# Nanobody changes against an eL8/eL30/eS12/Gadd45 domain protein

A helix glutamate, its negative charge flanked by a methionine and a strand histidine, marks this site on the target, a ribosomal protein eL8/eL30/eS12/Gadd45 domain-containing protein. The binder is a nanobody. All structures and outcomes here come from computed models judged at their interface, not from measurements.

Target sequence: MAPQKKTKKDANSINSKLALVMKSGKVTLGYKSTLKSLRSGKAKLIIIAGNTPPLRKSELEYYSMLSKAPIHHFSGNNIELGTACGKLFRCSTMAILDAGDSDILSDQQA

Starting nanobody: QVQLVESGGGLVQAGGSLRLSCAASGLALLIWNTAWFRRAPGKEREFVAAIDGFDFTTYYADSVKGRFTISRDHAKNTVSLQMNSLRPEDTAVYYCAALYSIGSNLEEMEDKAIYWGQGTRVTVSA

Co-folded model of the target and the binder:
């Protein structure tokens, strides 16, 4: 078994899973819509770009704690996160509401 | 219904090794940050190690660096803590926890924990 590695390869694997969620699942992009999904309990996972302003980051953390939705702090900036989502615009914050065909939220219960 | 179950605790002599395991149900450890904490008799619970579920970045308390290794199991929904070169001061109940976010420093890690396991006892004899 290969050892666990903290590398760009693991980040690229996540990018591939995000692309599938964008194709087959349900996401919301943007700070305000992400907060709304957290407050309504629909968000399953929050992804925050590395250059997200501290105040927005703190508010997202607060609502993620209340709604019991995990946050992933994306290592790249908002340009790189937008690209990972297959978009030509910057994305500082997003929520996954339904993973679709991606196993990004998978729990191997079967 | 979320459940975290620790296993692998026991009695071991100083210098020995143990491997703890945390299995999750109702929770995808692939997206949650998973951490180990411990509570020694008469002391406050303290952070031991954590792993980011997305990029697998690992974090360690200074007291265990170089001796403990946190990793994701081959099974994907299990996180393990390999504890080597054990010392009597490592004696504690060890808890697995799921964190909604990685803390900015080691002292903030516990504040991020939402789900906890029941704990597994590790005793290191002199």
């Amino acid at each position: 078994m290969a050892p666990q590695k903290k590398t760009k390869k693991d980040a690229n694997s996540i990018n591939s899973k995000l692309a599938l969620v964008m194709k087959s699942g349900k996401v919301t992009l943007g700070y305000k819509s992400t907060l709304k999904s957290l407050r309504s309990g629909k968000a399953k996972l929050i992804i925050i770009a590395g250059n997200t302003p501290p105040l927005r980051k703190s508010e997202l953390e607060y609502y993620s704690m209340l709604s019991k939705a995990p946050i992933h702090h994306f290592s790249g900036n908002n340009i790189e996160l937008g690209t990972a989502c297959g978009k030509l615009f910057r994305c500082s914050t997003m929520a996954i509401l339904d993973a679709g065909d991606s196993d990004i939220l998978s729990d191997q219960q079967a | 219904q979320v459940q975290l179950v620790e296993s692998g605790g026991g009695l071991v002599q100083a210098g020995g090794s143990l491997r703890l395991s945390c299995a999750a149900s109702g929770l995808a450890l692939l997206i949650w940050n998973t951490a180990w904490f411990r509570r020694a008799p008469g002391k406050e619970r303290e952070f031991v190690a954590a792993i980011d579920g997305f990029d697998f970045t690992t974090y360690y308390a200074d007291s265990v660096k170089g001796r403990f290794t946190i990793s994701r199991d081959h099974a994907k929904n299990t996180v393990s803590l390999q504890m080597n070169s054990l010392r009597p001061e490592d004696t504690a109940v060890y808890y697995c926890a799921a964190l909604y976010s990685i803390g900015s420093n080691l002292e903030e890690m516990e504040d991020k924990a939402i789900y906890w396991g029941q704990g597994t006892r590790v005793t290191v004899s002199a």

Numbering is sequential along each chain, not by an antibody scheme. Each mutant is made from and compared with the reference, the best design so far, beginning with the starting nanobody.

## G26S, I31W and I114E

Q: In CDR1, Gly26 makes a backbone hydrogen bond to target Asp107, and Ile31 rests on target Leu45, Pro70, Ile104 and Leu105. In CDR3, Ile114 meets target Lys68. What do G26S, I31W and I114E do together?

A: Predicted binding is reduced, and the reference stays. The mutant cannot be placed reliably on the target. Tryptophan may crowd the hydrophobic patch, but no single change can be blamed.

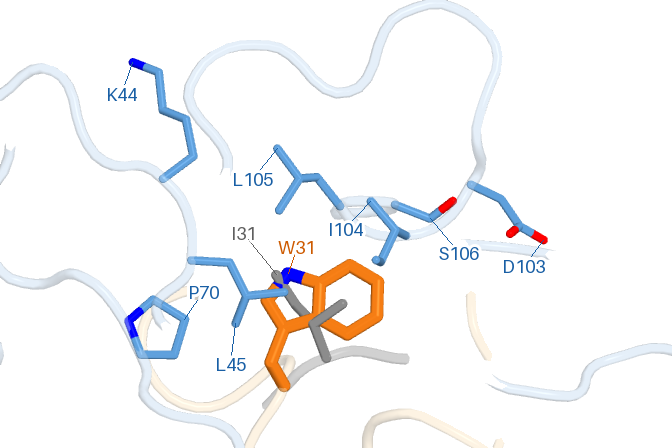
I31W near target Leu45, Pro70, Ile104 and Leu105, with the old side chain gray, the new one orange and target residues blue. These views use one predicted model apiece and draw its polar contacts as dashes; the text follows the consensus of the predictions, so the two can differ.

## F56G, T57S and S101G

Q: CDR2 residues Phe56 and Thr57 touch target Asp10 and Lys6, respectively, while CDR3 Ser101 hydrogen-bonds to target Glu61 and His73. How does a mutant with F56G, T57S and S101G fare?

A: It comes out far behind in the prediction and is dropped. Its position on the target is uncertain. All three side chains shrink, so lost packing and the missing Ser101 hydroxyl could both contribute.

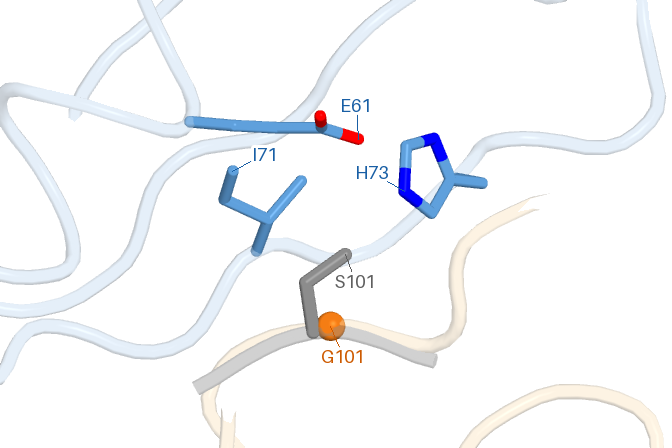
S101G with target Glu61, Ile71 and His73.

## F54H, T57V and T58A

Q: In CDR2, Phe54 sits among target Ile14, Leu45, Ile47, His72 and Ile104. Binder Thr57 touches target Lys6, and binder Thr58 has no consistent partner. What follows from F54H, T57V and T58A?

A: Predicted affinity decreases, so the reference stands. No dependable complex emerges. A polar histidine among mostly nonpolar neighbours is one possible cause, though this mutant cannot separate it from the other changes.

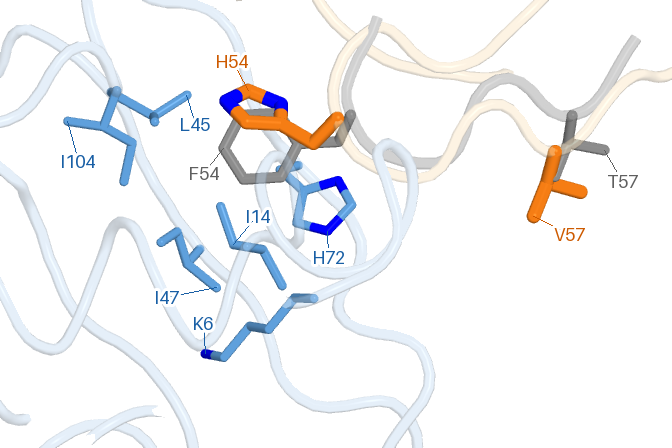
F54H and T57V with target Lys6, Ile14, Leu45 and His72.

## W32Y, F54L and D55T

Q: CDR1 Trp32 lies against target Lys68 and Pro70. In CDR2, Phe54 occupies the patch around target Leu45, and Asp55 touches target His72. What is the effect of W32Y, F54L and D55T?

A: Predicted binding is greatly reduced, and the mutant is set aside. Without a trustworthy model of the complex, contacts cannot show which change is responsible.

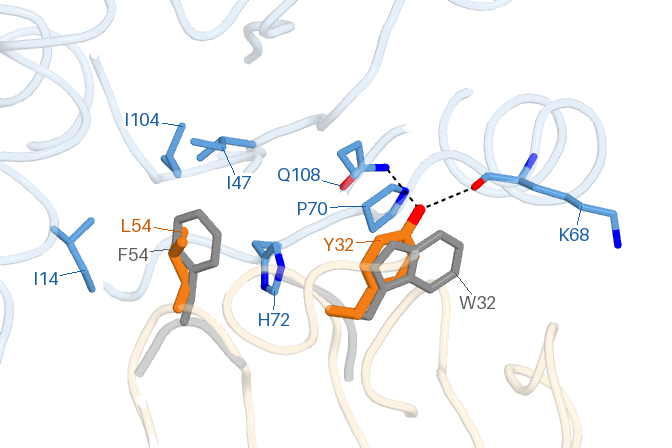
F54L and W32Y with target Ile14, Lys68, Pro70 and His72.

## L30S

Q: CDR1 Leu30 only grazes target Asp103 and Ser106. What does L30S do?

A: Predicted affinity increases greatly, and this mutant becomes the reference. Binder Ser30 hydrogen-bonds to the backbone of target Ser106. A small hydroxyl-bearing side chain probably suits this polar loop better than a leucine with little to lean on.

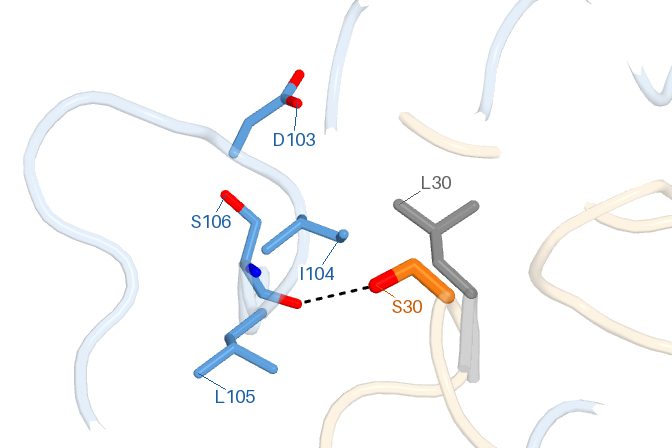
L30S beside target Asp103, Ile104, Leu105 and Ser106.

## F54H

Q: CDR2 Phe54 now contacts target Ile14, Leu45, His72 and Ile104. How does F54H fare alone?

A: It comes out behind in the prediction, so Phe54 stays. Binder His54 gains a hydrogen bond to target His72 but loses target Ile104. The nanobody also shifts, and its Ile31 leaves target Leu45. The polar bond apparently does not repay the lost hydrophobic packing.

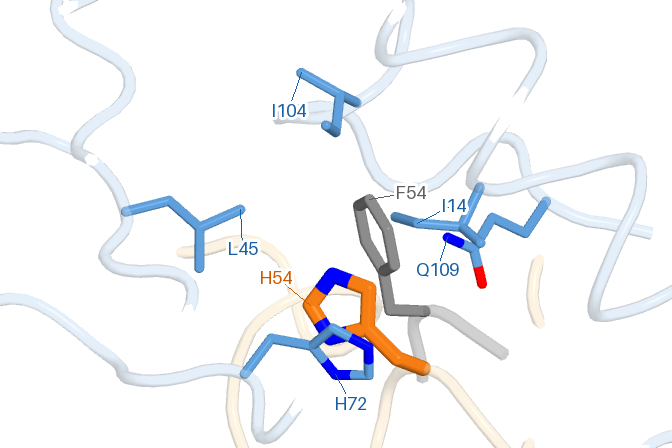
F54H with target Ile14, Leu45, His72 and Ile104.

## I31L, N33R and Y100A

Q: In CDR1, Ile31 covers target Leu45, Pro70 and Leu105, and Asn33 brushes target Ile71. CDR3 Tyr100 lies on target Glu61, Ser64 and Met65, and shares a backbone-to-backbone hydrogen bond with target Ile71. What happens with I31L, N33R and Y100A?

A: Predicted affinity decreases sharply, and none of the changes is kept. The model gives no reliable binding arrangement. Removing the ring that covers the target helix is a plausible cause, but the bulky arginine or reshaped position 31 may also matter.

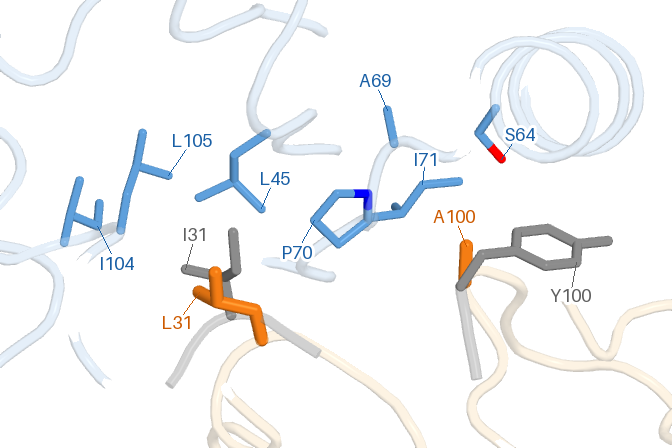
I31L and Y100A with target Leu45, Ser64, Pro70 and Ile71.

## Y100F, S104D and I114L

Q: In CDR3, Tyr100 rests on target Glu61, Ser64 and Met65. Binder Ser104 has no lasting contact, and binder Ile114 touches target Lys68. What do Y100F, S104D and I114L produce?

A: Predicted binding is improved, and all three changes enter the reference. Binder Phe100 loses target Ser64 but keeps its other contacts. Binder Asp104 forms a salt bridge with target Lys57, and binder Leu114 reaches target Met65 as well as Lys68. Elsewhere, binder Asp55, Ser101 and Ile102 gain packing against target Lys6, Glu61 and His73, respectively. CDR3 may sit more snugly overall, but no one change can take the credit.

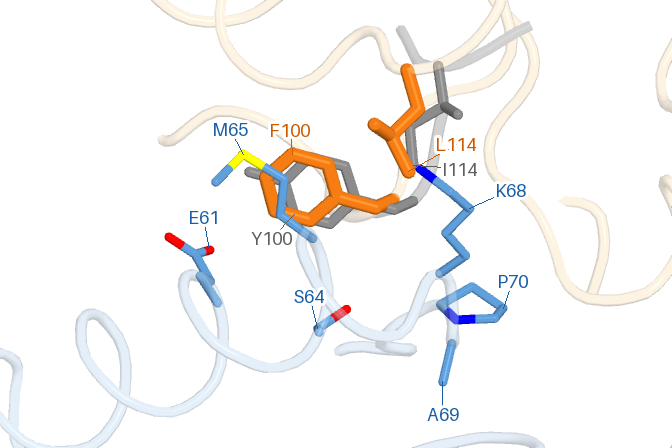
Y100F and I114L with target Glu61, Ser64, Met65 and Lys68.

## F100Y

Q: CDR3 Phe100 lies against target Glu61 and Met65, its backbone bonded to that of target Ile71. What does restoring the hydroxyl with F100Y do?

A: Predicted binding is essentially unchanged, and the reference keeps Phe100. Tyrosine retains those contacts and adds target Ser64. The shared aromatic ring seems to matter more than the hydroxyl.

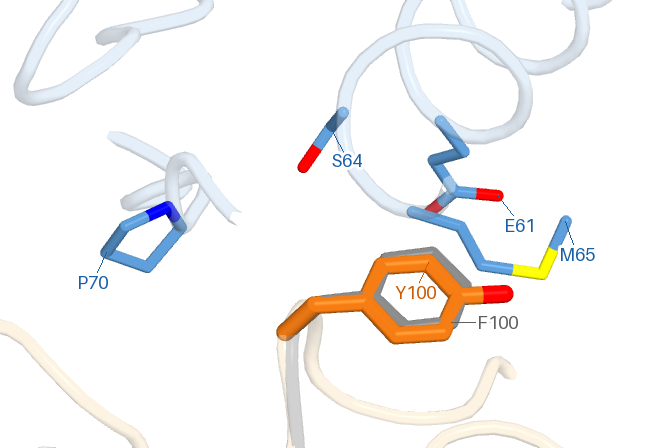
F100Y with target Glu61, Ser64, Met65 and Pro70.

## D104A

Q: CDR3 Asp104 forms a salt bridge with target Lys57. What is the effect of D104A?

A: The mutant comes out about level in the prediction, so Asp104 stays. Binder Ala104 has no persistent target contact. The bridge evidently adds little, perhaps because pairing the charges barely repays removing water from them. With the F100Y result, this points toward I114L as the useful change in that trio, although it is not tested alone.

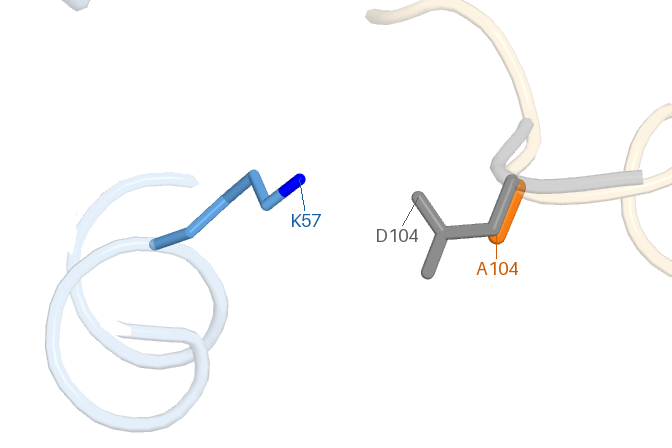
D104A with target Lys57.

## F54L

Q: CDR2 Phe54 nestles against target Ile14, Leu45, His72 and Ile104. How does F54L fare on its own?

A: It comes out ahead in the prediction and becomes the reference. Leucine keeps the same partners, though binder Asp55 loses target Lys6, so the contacts alone do not explain the gain. Leucine may fit more easily than a rigid ring while, unlike histidine, staying nonpolar. The earlier loss alongside W32Y and D55T probably reflects those changes or the different background.

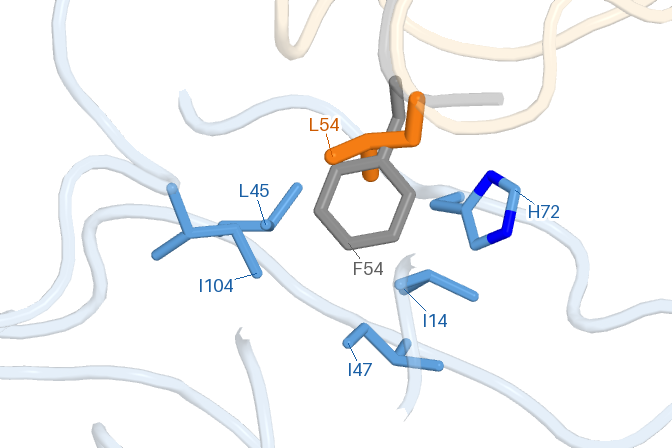
F54L with target Ile14, Leu45, Ile47, His72 and Ile104.

## L27I, D52S and Y115I

Q: CDR1 Leu27 skims target Asp107, CDR2 Asp52 hydrogen-bonds to target His72, and CDR3 Tyr115 lightly meets target Lys68. What follows from L27I, D52S and Y115I?

A: Predicted affinity decreases, and the reference holds. Binder Ser52 only brushes target His72, and neither new isoleucine keeps a steady contact. Binder Ile102 and Leu114 also lose target His73 and Lys68, respectively. The missing hydrogen bond and looser CDR3 packing may share the cost.

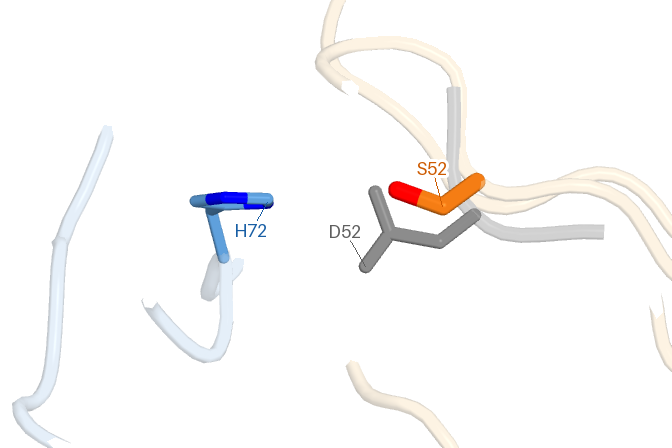
D52S with target His72.

## A28T

Q: CDR1 Ala28 sits against target Asp107. What does A28T do?

A: It leaves predicted binding about the same, and Ala28 remains. Threonine touches target Ser106 as well as Asp107. This loop appears to have room for a larger side chain without rewarding it.

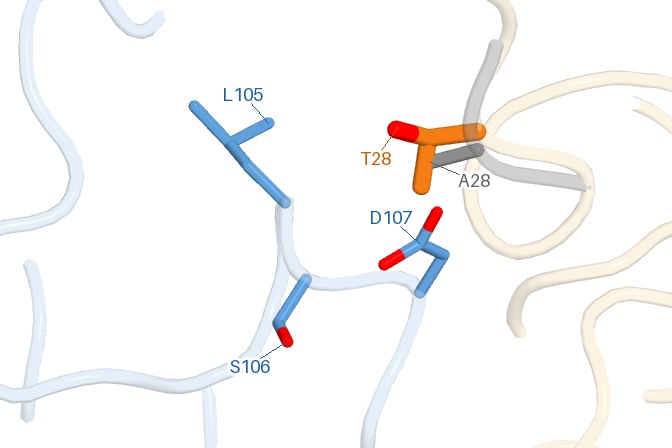
A28T with target Leu105, Ser106 and Asp107.

## F100L

Q: CDR3 Phe100 covers target Glu61 and Met65 and pairs through its backbone with target Ile71. What happens with F100L?

A: Predicted binding is strongly reduced, so Phe100 is retained. Leucine keeps the backbone bond but contacts target Ser64, Met65 and Lys68, leaving Glu61. Binder Trp32 loses target Lys68, and binder Ser101 loses both its packing against target Glu61 and its hydrogen bond to target His73. A flat ring, from phenylalanine or tyrosine, likely helps keep these neighbouring contacts aligned.

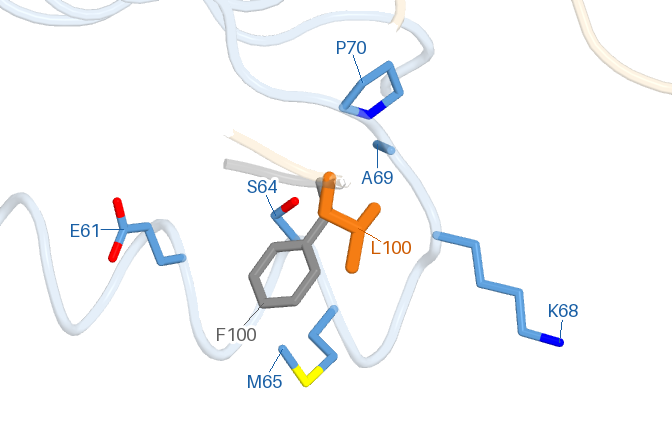
F100L with target Glu61, Ser64, Met65 and Lys68.

## S101N

Q: CDR3 Ser101 hydrogen-bonds to target Glu61 and His73 and also presses against that glutamate. How does S101N fare?

A: Predicted affinity decreases, and serine stays. Asparagine keeps these contacts and adds target Ile71, but binder Trp32, Ile102 and Asp104 lose their respective contacts with target Lys68, His73 and Lys57. The larger side chain probably holds its bonds by displacing its surroundings.

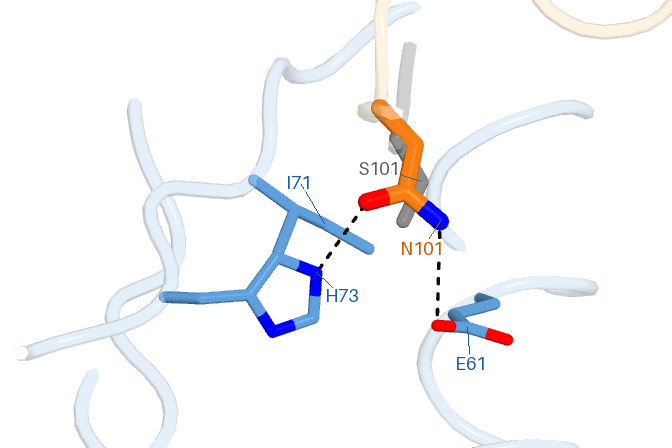
S101N with target Glu61, Ile71 and His73.

## D55T, F100Y and I102R

Q: CDR2 Asp55 touches target His72. In CDR3, Phe100 lies on target Glu61 and Met65, and Ile102 on target His73. What do D55T, F100Y and I102R do together?

A: The mutant comes out behind in the prediction and is not kept. Binder Thr55 contacts target Asp10 instead, binder Arg102 only grazes target Glu61 and His73, and binder Leu54 loses target Ile14. Tyrosine preserves the contacts at position 100 and is neutral alone, so the other two changes are likelier causes.

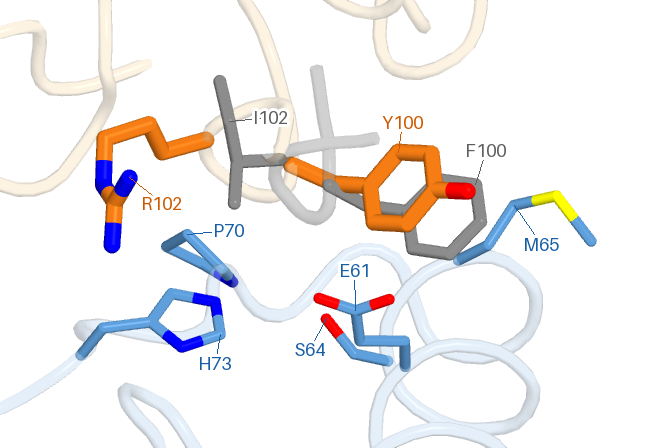
F100Y and I102R with target Glu61, Met65 and His73.

## The final design and what the target favors

The best design carries L30S, F54L, Y100F, S104D and I114L. It comes out far ahead of the start in the prediction, with a confidently modelled interface.

Final nanobody: QVQLVESGGGLVQAGGSLRLSCAASGLALSIWNTAWFRRAPGKEREFVAAIDGLDFTTYYADSVKGRFTISRDHAKNTVSLQMNSLRPEDTAVYYCAALFSIGDNLEEMEDKALYWGQGTRVTVSA

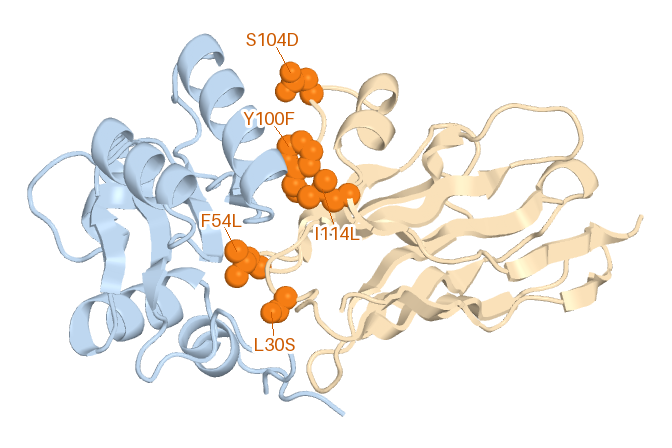
The whole final complex, with the target pale blue, the binder pale orange and side chains that differ from the start as orange spheres.

In CDR1, the predictions favor a small polar serine at position 30, which in the final model hydrogen-bonds to target Gln109 and the backbone of target Ser106. Beside it, hydrophobic binder Ile31 and Trp32 cover the area around target Pro70. In CDR2, they favor leucine at 54 for the patch of target Ile14, Leu45 and Ile104, while binder Asp52 and Asp55 engage target His72. Changes at binder positions 31, 32, 52 and 55 appear only in combinations, so their requirements are less certain.

In CDR3, the predictions favor an aromatic ring at 100 over the target helix and a compact serine at 101 between target Glu61 and His73. Binder Ile102 and Leu114 add nonpolar packing. Binder Lys112, never varied, forms a salt bridge with target Glu61.

The changes to avoid are histidine at binder position 54, loss of the ring at 100 and the bulkier asparagine at 101. An extra contact at binder position 28 or a salt bridge from 104 does little for predicted binding.